# Side-chain replacements in a minibinder against a lipocalin-like protein

A loop tyrosine, flanked by a cysteine and an alanine, marked the binding site on the target, a lipocalin-like domain-containing protein from Cytophagia.

Target sequence: MVKWQLIEMAGNMSDVPPQKGEDMSWQEYYTLQPDSTFTKVRKTDKKMVASGRYAFVKIEDEQYVEFTYDSPNEIIGSCYAEAKETLRLVNGKMFGTWQACDGPGLTYERVTVNCEE

Starting minibinder, 92 residues: NNKEKEIEYLIEKYIKKLARFAKKNGKEGIAKKLEIFLFLLRRGEIPIEVVKKKLKEFAKSVGLEEFIKELSKVKTKEELEEVLKKMIKALQ

Here is the predicted structure of the unmutated complex.
């Protein structure tokens, strides 16, 4: 089981610093299971949960993860018409692509379980 | 493979040419934005209104403002392909 925690939100204004920690508009994480299923949790004033399947893909020497949701939902952050997201994996971080169509720039970090690394 | 897939291929081809033009003319920021957008177009379906918005931003950035009204009138992928072709011709 691997957890990816949202650590940073960037807006569309390039000279405005990204929001971090409690300053972010919401809290969010993915939990990826060995059976290729995932859950995504977004916490605002309420908890929203969605699920589906994921796959790692390599495209032009870059690593990505693609999430395919079981159904359309409010916490999908992508430019696609389908219930789907594509995120880039770099050096223990995962970067959203929703920014390409004016969504927030979202950065996730892999969380180590139980403080042992 | 139907006619719609052929039109989608042409749209992607023309967007790639727009990105190449931007890069050749020192507009690397705009070129990079179009390349990321093109990458996503190849990974999934993007609503035509989102595609139109991105192309209008490109047109404004490279001095093709005459195409903004024409892009706004686009309702189908066929119409989008036609406008993209005209934009490519205007840049040559």
């Amino acid at each position: 089981m691997v957890k990816w925690q949202l650590i940073e939100m960037a807006g569309n204004m390039s000279d405005v610093p990204p929001q971090k920690g409690e300053d972010m508009s919401w809290q969010e994480y993915y939990t990826l299971q060995p059976d290729s299923t995932f859950t995504k949790v977004r916490k605002t004033d309420k908890k929203m949960v969605a699920s589906g399947r994921y796959a790692f893909v390599k495209i032009e020497d870059e690593q990505y993860v693609e999430f395919t949701y079981d159904s359309p939902n409010e916490i999908i952050g992508s430019c696609y018409a389908e219930a789907k997201e594509t995120l880039r994996l770099v050096n223990g971080k995962m970067f959203g692509t929703w920014q390409a169509c004016d969504g927030p720039g979202l950065t996730y970090e892999r969380v180590t379980v139980n403080c042992e690394e | 493979n139907n006619k719609e897939k052929e039109i989608e291929y042409l749209i992607e081809k023309y967007i790639k040419k727009l990105a190449r033009f931007a890069k050749k003319n020192g507009k690397e920021g705009i070129a990079k934005k179009l390349e990321i957008f093109l990458f996503l177009l190849r990974r999934g379906e993007i609503p035509i209104e989102v595609v139109k918005k991105k192309l209008k931003e490109f047109a404004k950035s490279v001095g093709l403002e005459e195409f903004i009204k024409e892009l706004s009138k686009v309702k189908t992928k066929e119409e989008l392909e036609e406008v993209l072709k005209k934009m490519i011709k205007a840049l040559q």

All structures and outcomes reflected a computational view of the interface, not laboratory measurements. Each design was compared with the parent sequence, meaning the best binder up to that point. Residues are the binder's unless assigned to the target.

## Helix 2 and its neighbours

Design 1 combined p.Arg43Leu and p.Glu45Arg. Arg43, in helix 2, had lain against target Ile59 and Tyr80 and formed a salt bridge with target Glu66; Glu45, in the following loop, had hydrogen-bonded through its backbone to target Ala81 and Glu82. The predicted consequence was much worse binding. No reliable pose emerged, possibly because leucine could not pair with the target's carboxylate.

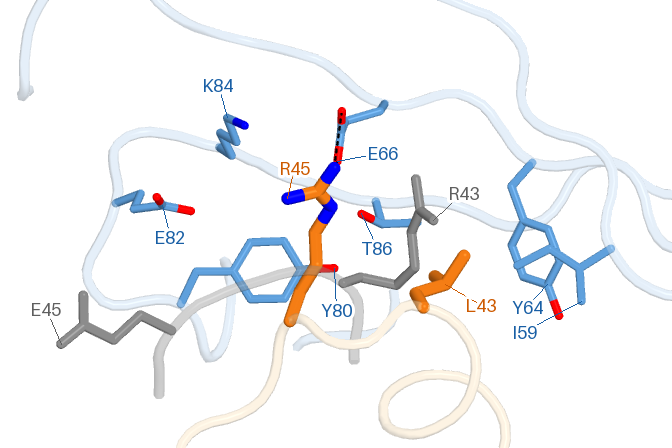
p.Arg43Leu and p.Glu45Arg near target Glu66, Tyr80 and Glu82, with old side chains gray, new ones orange and target residues blue. Each close-up shows one of several predicted models, with close polar atoms joined by dashes; the text counts only contacts that most of the models share.

Design 2 carried p.Phe37Glu and p.Lys54Leu. Phe37 in helix 2 had grazed target Ala100, whose backbone accepted a hydrogen bond from Lys54 in helix 3. Compared with the parent sequence, this binder showed a large loss of computed affinity. Its placement was uncertain; leucine's inability to donate that bond may have contributed.

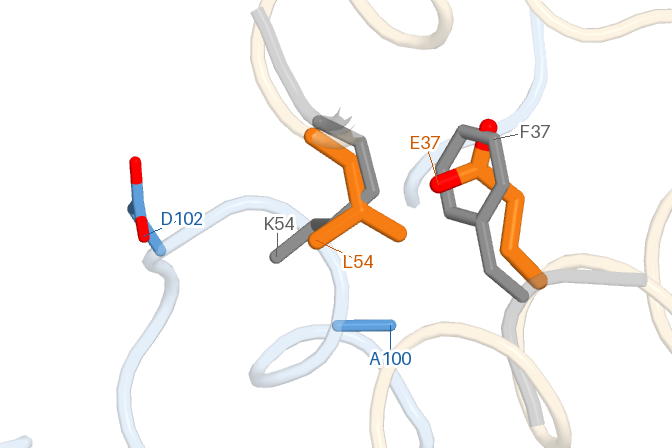
p.Phe37Glu and p.Lys54Leu near target Ala100 and Asp102.

Design 3 paired p.Phe39Trp with p.Arg43Met, altering the salt-bridging arginine and a helix 2 ring that had rested on target Ile59, Tyr64 and Thr86. The modelled interaction was greatly weakened. No dependable complex formed, perhaps through added bulk, lost charge or both.

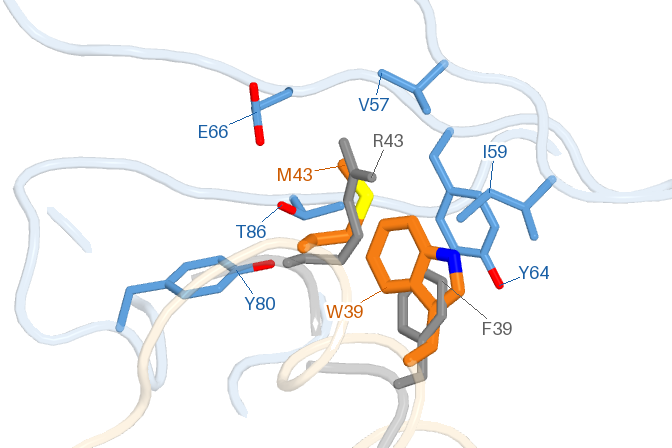
p.Phe39Trp and p.Arg43Met near target Ile59, Tyr64 and Glu66.

Design 4 changed the same ring through p.Phe39Ser, while p.Gly44Phe replaced a loop glycine that had skimmed target Tyr80, Glu82 and Lys84. Predicted recognition was far poorer, with no settled pose. Serine plausibly covered too little nonpolar surface, and phenylalanine may have crowded the loop.

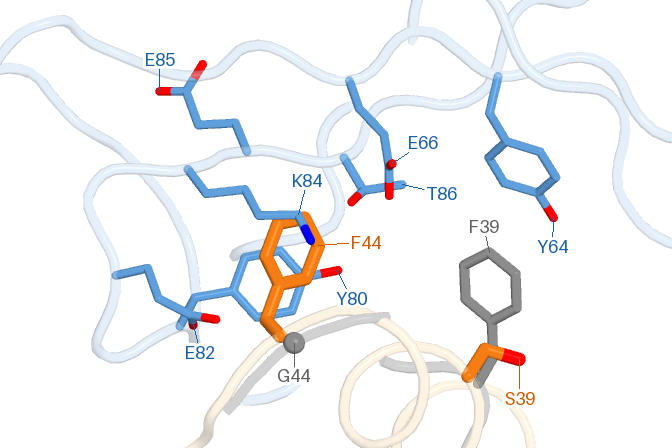
p.Phe39Ser and p.Gly44Phe overlaid on the parent pose, near target Tyr64, Tyr80 and Lys84.

Design 5 introduced p.Leu40Lys and p.Glu57Arg. Leu40 in helix 2 had nestled against target Cys79, Tyr80 and Thr97; Glu57 in helix 3 had approached the like-charged target Asp102. This binder was predicted to bind much more weakly and could not be placed reliably. Burying a lysine may have outweighed any relief of repulsion.

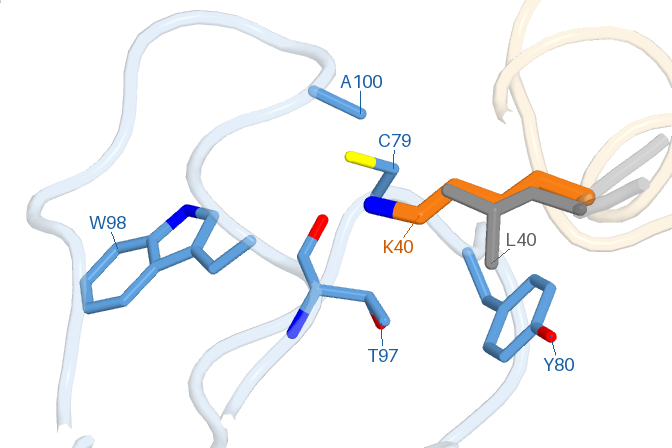
p.Leu40Lys overlaid on the parent pose, near target Cys79, Tyr80 and Thr97.

In design 6, p.Leu40Phe and p.Arg43Glu altered two residues that had touched target Tyr80. Computed affinity decreased sharply. The contacts were unresolved, but a glutamate facing target Glu66 would probably have turned attraction into repulsion.

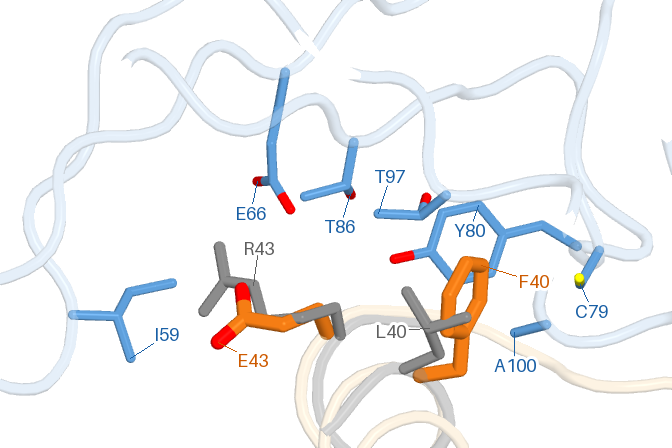
p.Leu40Phe and p.Arg43Glu overlaid on the parent pose, near target Glu66 and Tyr80.

## Around the loop between helices 2 and 3

Design 7 combined p.Ile46Ala and p.Glu57Ile. Loop residue Ile46 had brushed target Cys79 and Tyr80, and Glu57 had neighboured target Asp102. The pair worsened predicted binding greatly and left no trustworthy pose. The sparse original contacts did not explain so large an effect.

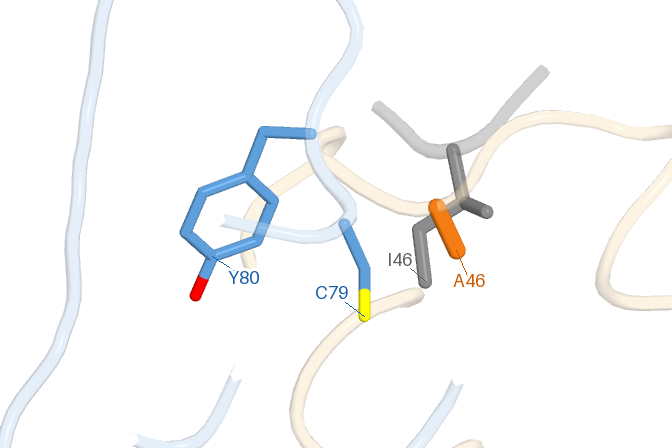
p.Ile46Ala overlaid on the parent pose, near target Cys79 and Tyr80.

Design 8 placed p.Gly44His and p.Ile46Leu at two loop positions in marginal contact with target Tyr80. Relative to the parent sequence, it showed a steep loss of modelled affinity. Its orientation was undetermined; the turn may have needed glycine's small size or backbone freedom.

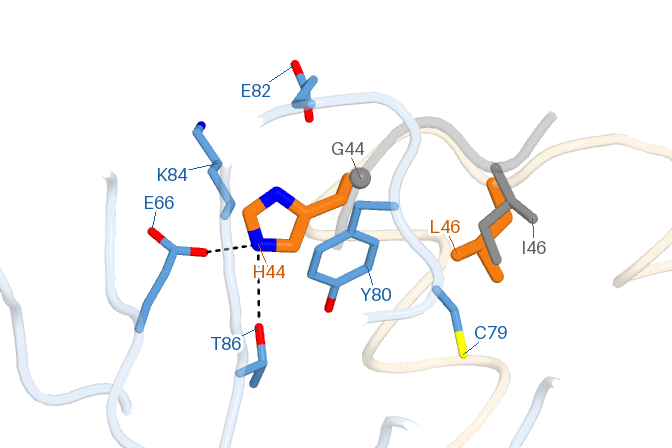
p.Gly44His and p.Ile46Leu near target Cys79, Tyr80 and Glu82.

Design 9 carried p.Glu8Met and p.Glu45Lys. Glu8 in helix 1 had made no consistent target contact, whereas the Glu45 backbone had bonded to target Ala81 and Glu82. The predicted interaction was strengthened, and this became the parent sequence. Lys45 kept both hydrogen bonds and also leaned on target Glu82, while Met8 gained no lasting contact. Exchanging an acid for a base beside that glutamate probably helped, although neither replacement was tested alone.

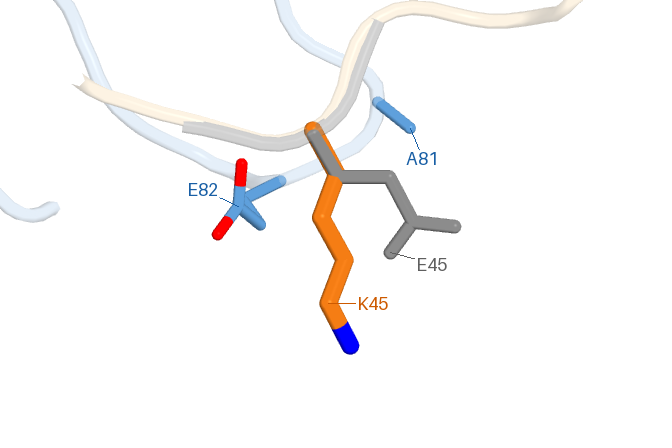
p.Glu45Lys beside target Ala81 and Glu82.

Design 10 applied p.Arg43Asn and p.Lys45Arg to the partners of target Glu66 and Glu82, respectively. Modelled recognition was much poorer, and no credible arrangement emerged. Asparagine presumably lacked the reach and charge needed at position 43.

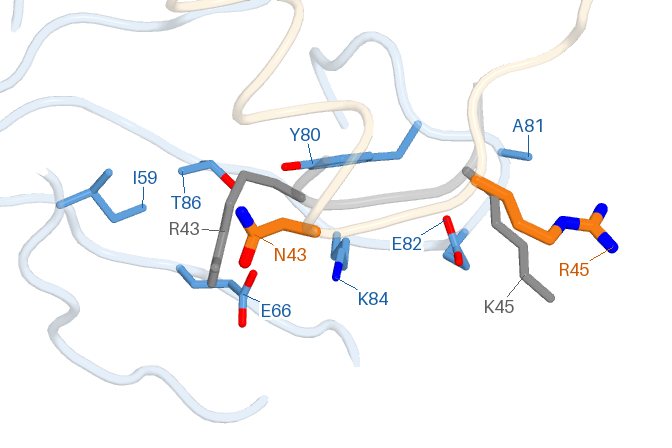
p.Arg43Asn and p.Lys45Arg near target Glu66, Tyr80 and Glu82.

## The nonpolar face of helix 2 and its rim

Design 11 introduced p.Phe37Ile and p.Leu40Ile. In the current parent sequence, Phe37 had rested on target Ala100, and Leu40 on target Cys79, Tyr80 and Thr97. This binder was expected to bind far more weakly. With no reliable pose, the contacts could not explain why two nonpolar exchanges cost so much.

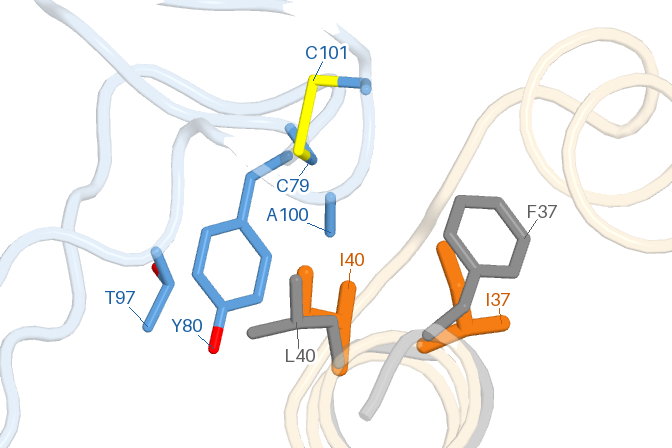
p.Phe37Ile and p.Leu40Ile near target Tyr80, Thr97 and Ala100.

Design 12 paired p.Phe39Ile with p.Lys54Gln. Phe39 had covered target Ile59, Tyr64 and Thr86, and Lys54 had bonded to the backbone of target Ala100. Predicted affinity increased, and both replacements entered the parent sequence. Ile39 retained target Ile59 and Tyr64, and Gln54 hydrogen-bonded to target Asp102. Lys33 gained contact with target Ala100 and a salt bridge to target Asp102, and Ile36 reached target Thr97, although Arg43 left target Tyr80. These scattered changes suggested that helix 2 had settled differently, an effect attributable to neither replacement alone.

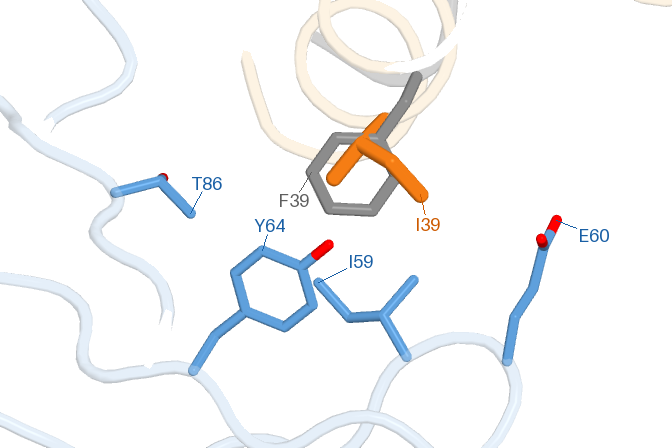
p.Phe39Ile near target Ile59, Tyr64 and Thr86.

In design 13, p.Ile39Trp and p.Leu40Asn replaced the side chains lying on the target's Tyr64 and Tyr80 patches, respectively. The computed result was much worse binding, without a defined pose. Tryptophan may again have been too large, and asparagine too polar for its surroundings.

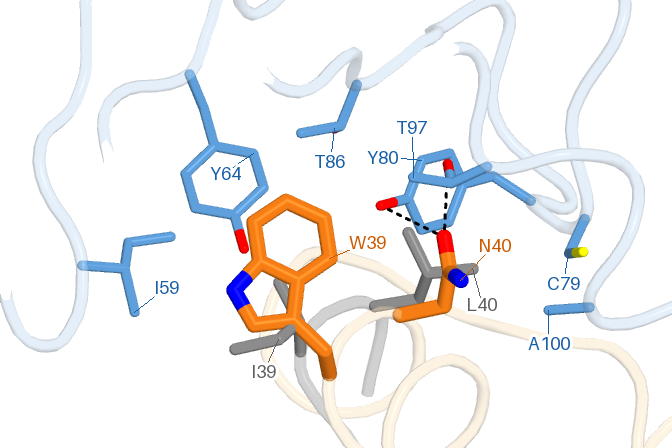
p.Ile39Trp and p.Leu40Asn near target Ile59, Tyr64 and Tyr80.

Design 14 carried p.Arg43Gln and p.Lys45Arg. Arg43 had touched target Val57 and Ile59 and paired with target Glu66; Lys45 had leaned on target Glu82. Against the parent sequence, predicted affinity showed a large loss. Gln43 contacted target Ile59 and Tyr80, Arg45 lay against target Ala81, and their backbone hydrogen bonds survived. The missing salt bridge was the likeliest cause, though Arg45 could have contributed.

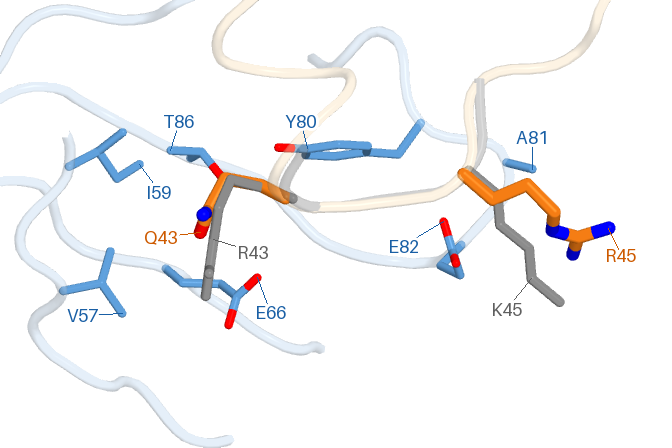
p.Arg43Gln and p.Lys45Arg near target Glu66, Tyr80 and Ala81.

Design 15 combined p.Ile39Thr and p.Gly44Ala. Ile39 had met target Ile59 and Tyr64, while Gly44 had only grazed the target around Tyr80. The modelled interaction was weakened. Thr39 kept both partners, Ala44 and Arg43 engaged target Tyr80, and Leu40 reached target Thr86, but Lys45 lost its packing against target Glu82. A hydroxyl on a nonpolar patch, or a strained turn, may have outweighed the added contacts.

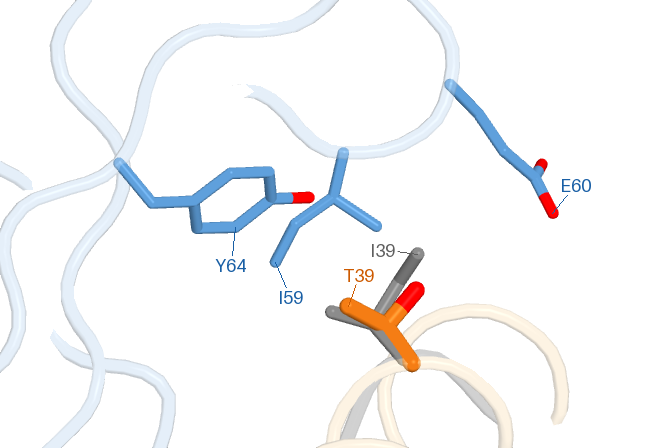
p.Ile39Thr near target Ile59, Glu60 and Tyr64.

Design 16 introduced p.Leu40Ile and p.Leu91Val. Leu40 had contacted target Cys79, Tyr80 and Thr97; Leu91 in helix 5 had no regular target partner. Predicted recognition was essentially unchanged, and the parent sequence was retained. Ile40 held the same patch and Val91 stayed uninvolved, while Ile36, Arg43 and Gln54 gained contacts with target Gln99, Tyr80 and Cys101, respectively. Isoleucine thus seemed tolerated at position 40, casting suspicion on Ile37 in design 11.

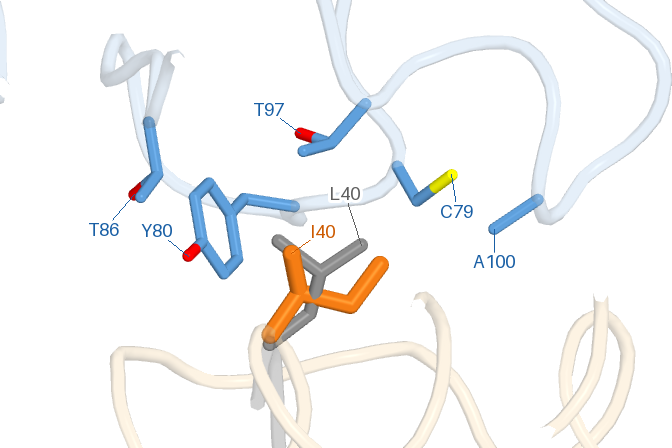
p.Leu40Ile near target Cys79, Tyr80 and Thr97.

Design 17 joined p.Leu40Ile, at that same patch, with p.Phe37Leu, which removed the ring resting on target Ala100. Computed affinity increased over the parent sequence, and both replacements were kept. Ile40 preserved its predecessor's contacts, Leu37 scarcely reached target Ala100, Lys33 and Ile36 met target Gln99, and Arg43 regained target Tyr80. Comparison with design 16 pointed tentatively to Leu37, which, being smaller than phenylalanine and better suited to a helix than isoleucine, may have let its neighbours approach.

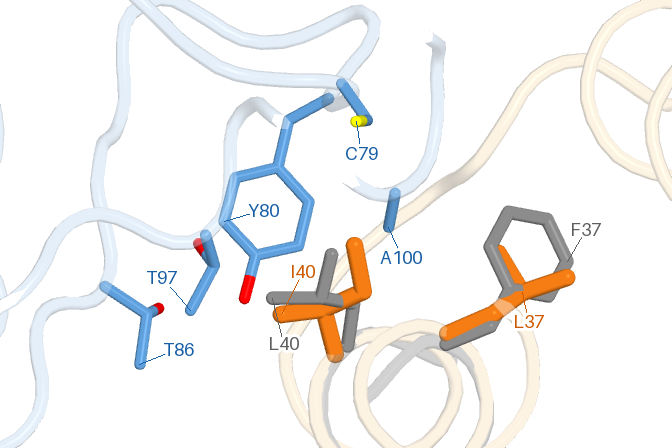
p.Phe37Leu and p.Leu40Ile near target Tyr80, Thr97 and Ala100.

## The interface as a whole

Design 17 was the best overall, with a confidently modelled interface and far better predicted binding than the starting minibinder. It carried p.Glu8Met, p.Phe37Leu, p.Phe39Ile, p.Leu40Ile, p.Glu45Lys and p.Lys54Gln.

Final sequence: NNKEKEIMYLIEKYIKKLARFAKKNGKEGIAKKLEILLIILRRGKIPIEVVKKQLKEFAKSVGLEEFIKELSKVKTKEELEEVLKKMIKALQ

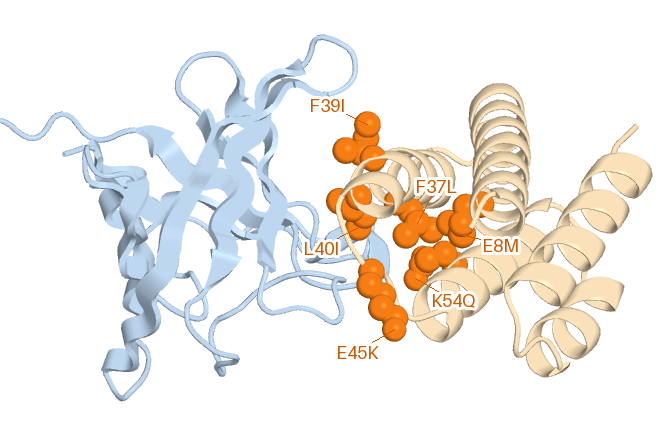
The final complex, with the target pale blue, the binder pale orange and side chains differing from the start as orange spheres.

The predictions favored medium-sized aliphatic side chains along helix 2: Ile39 on target Ile59 and Tyr64, isoleucine or leucine at position 40 on target Cys79, Tyr80 and Thr97, and Ile36 and Leu37 near target Ala100. Around these, they favored basic or polar partners for the target's acids: Arg43 for Glu66, Arg42 for Glu60, Lys45 near Glu82, and Lys33, Lys53 and Gln54 for Asp102. The preferred loop kept Gly44, Ile46 and the backbone hydrogen bonds from position 45.

Because replacements came in pairs, individual blame remained an inference. The predictions argued most consistently against replacing Arg43, and also against tryptophan or polar residues at position 39, polar or charged residues at position 40, glutamate or isoleucine at position 37, and added bulk at position 44.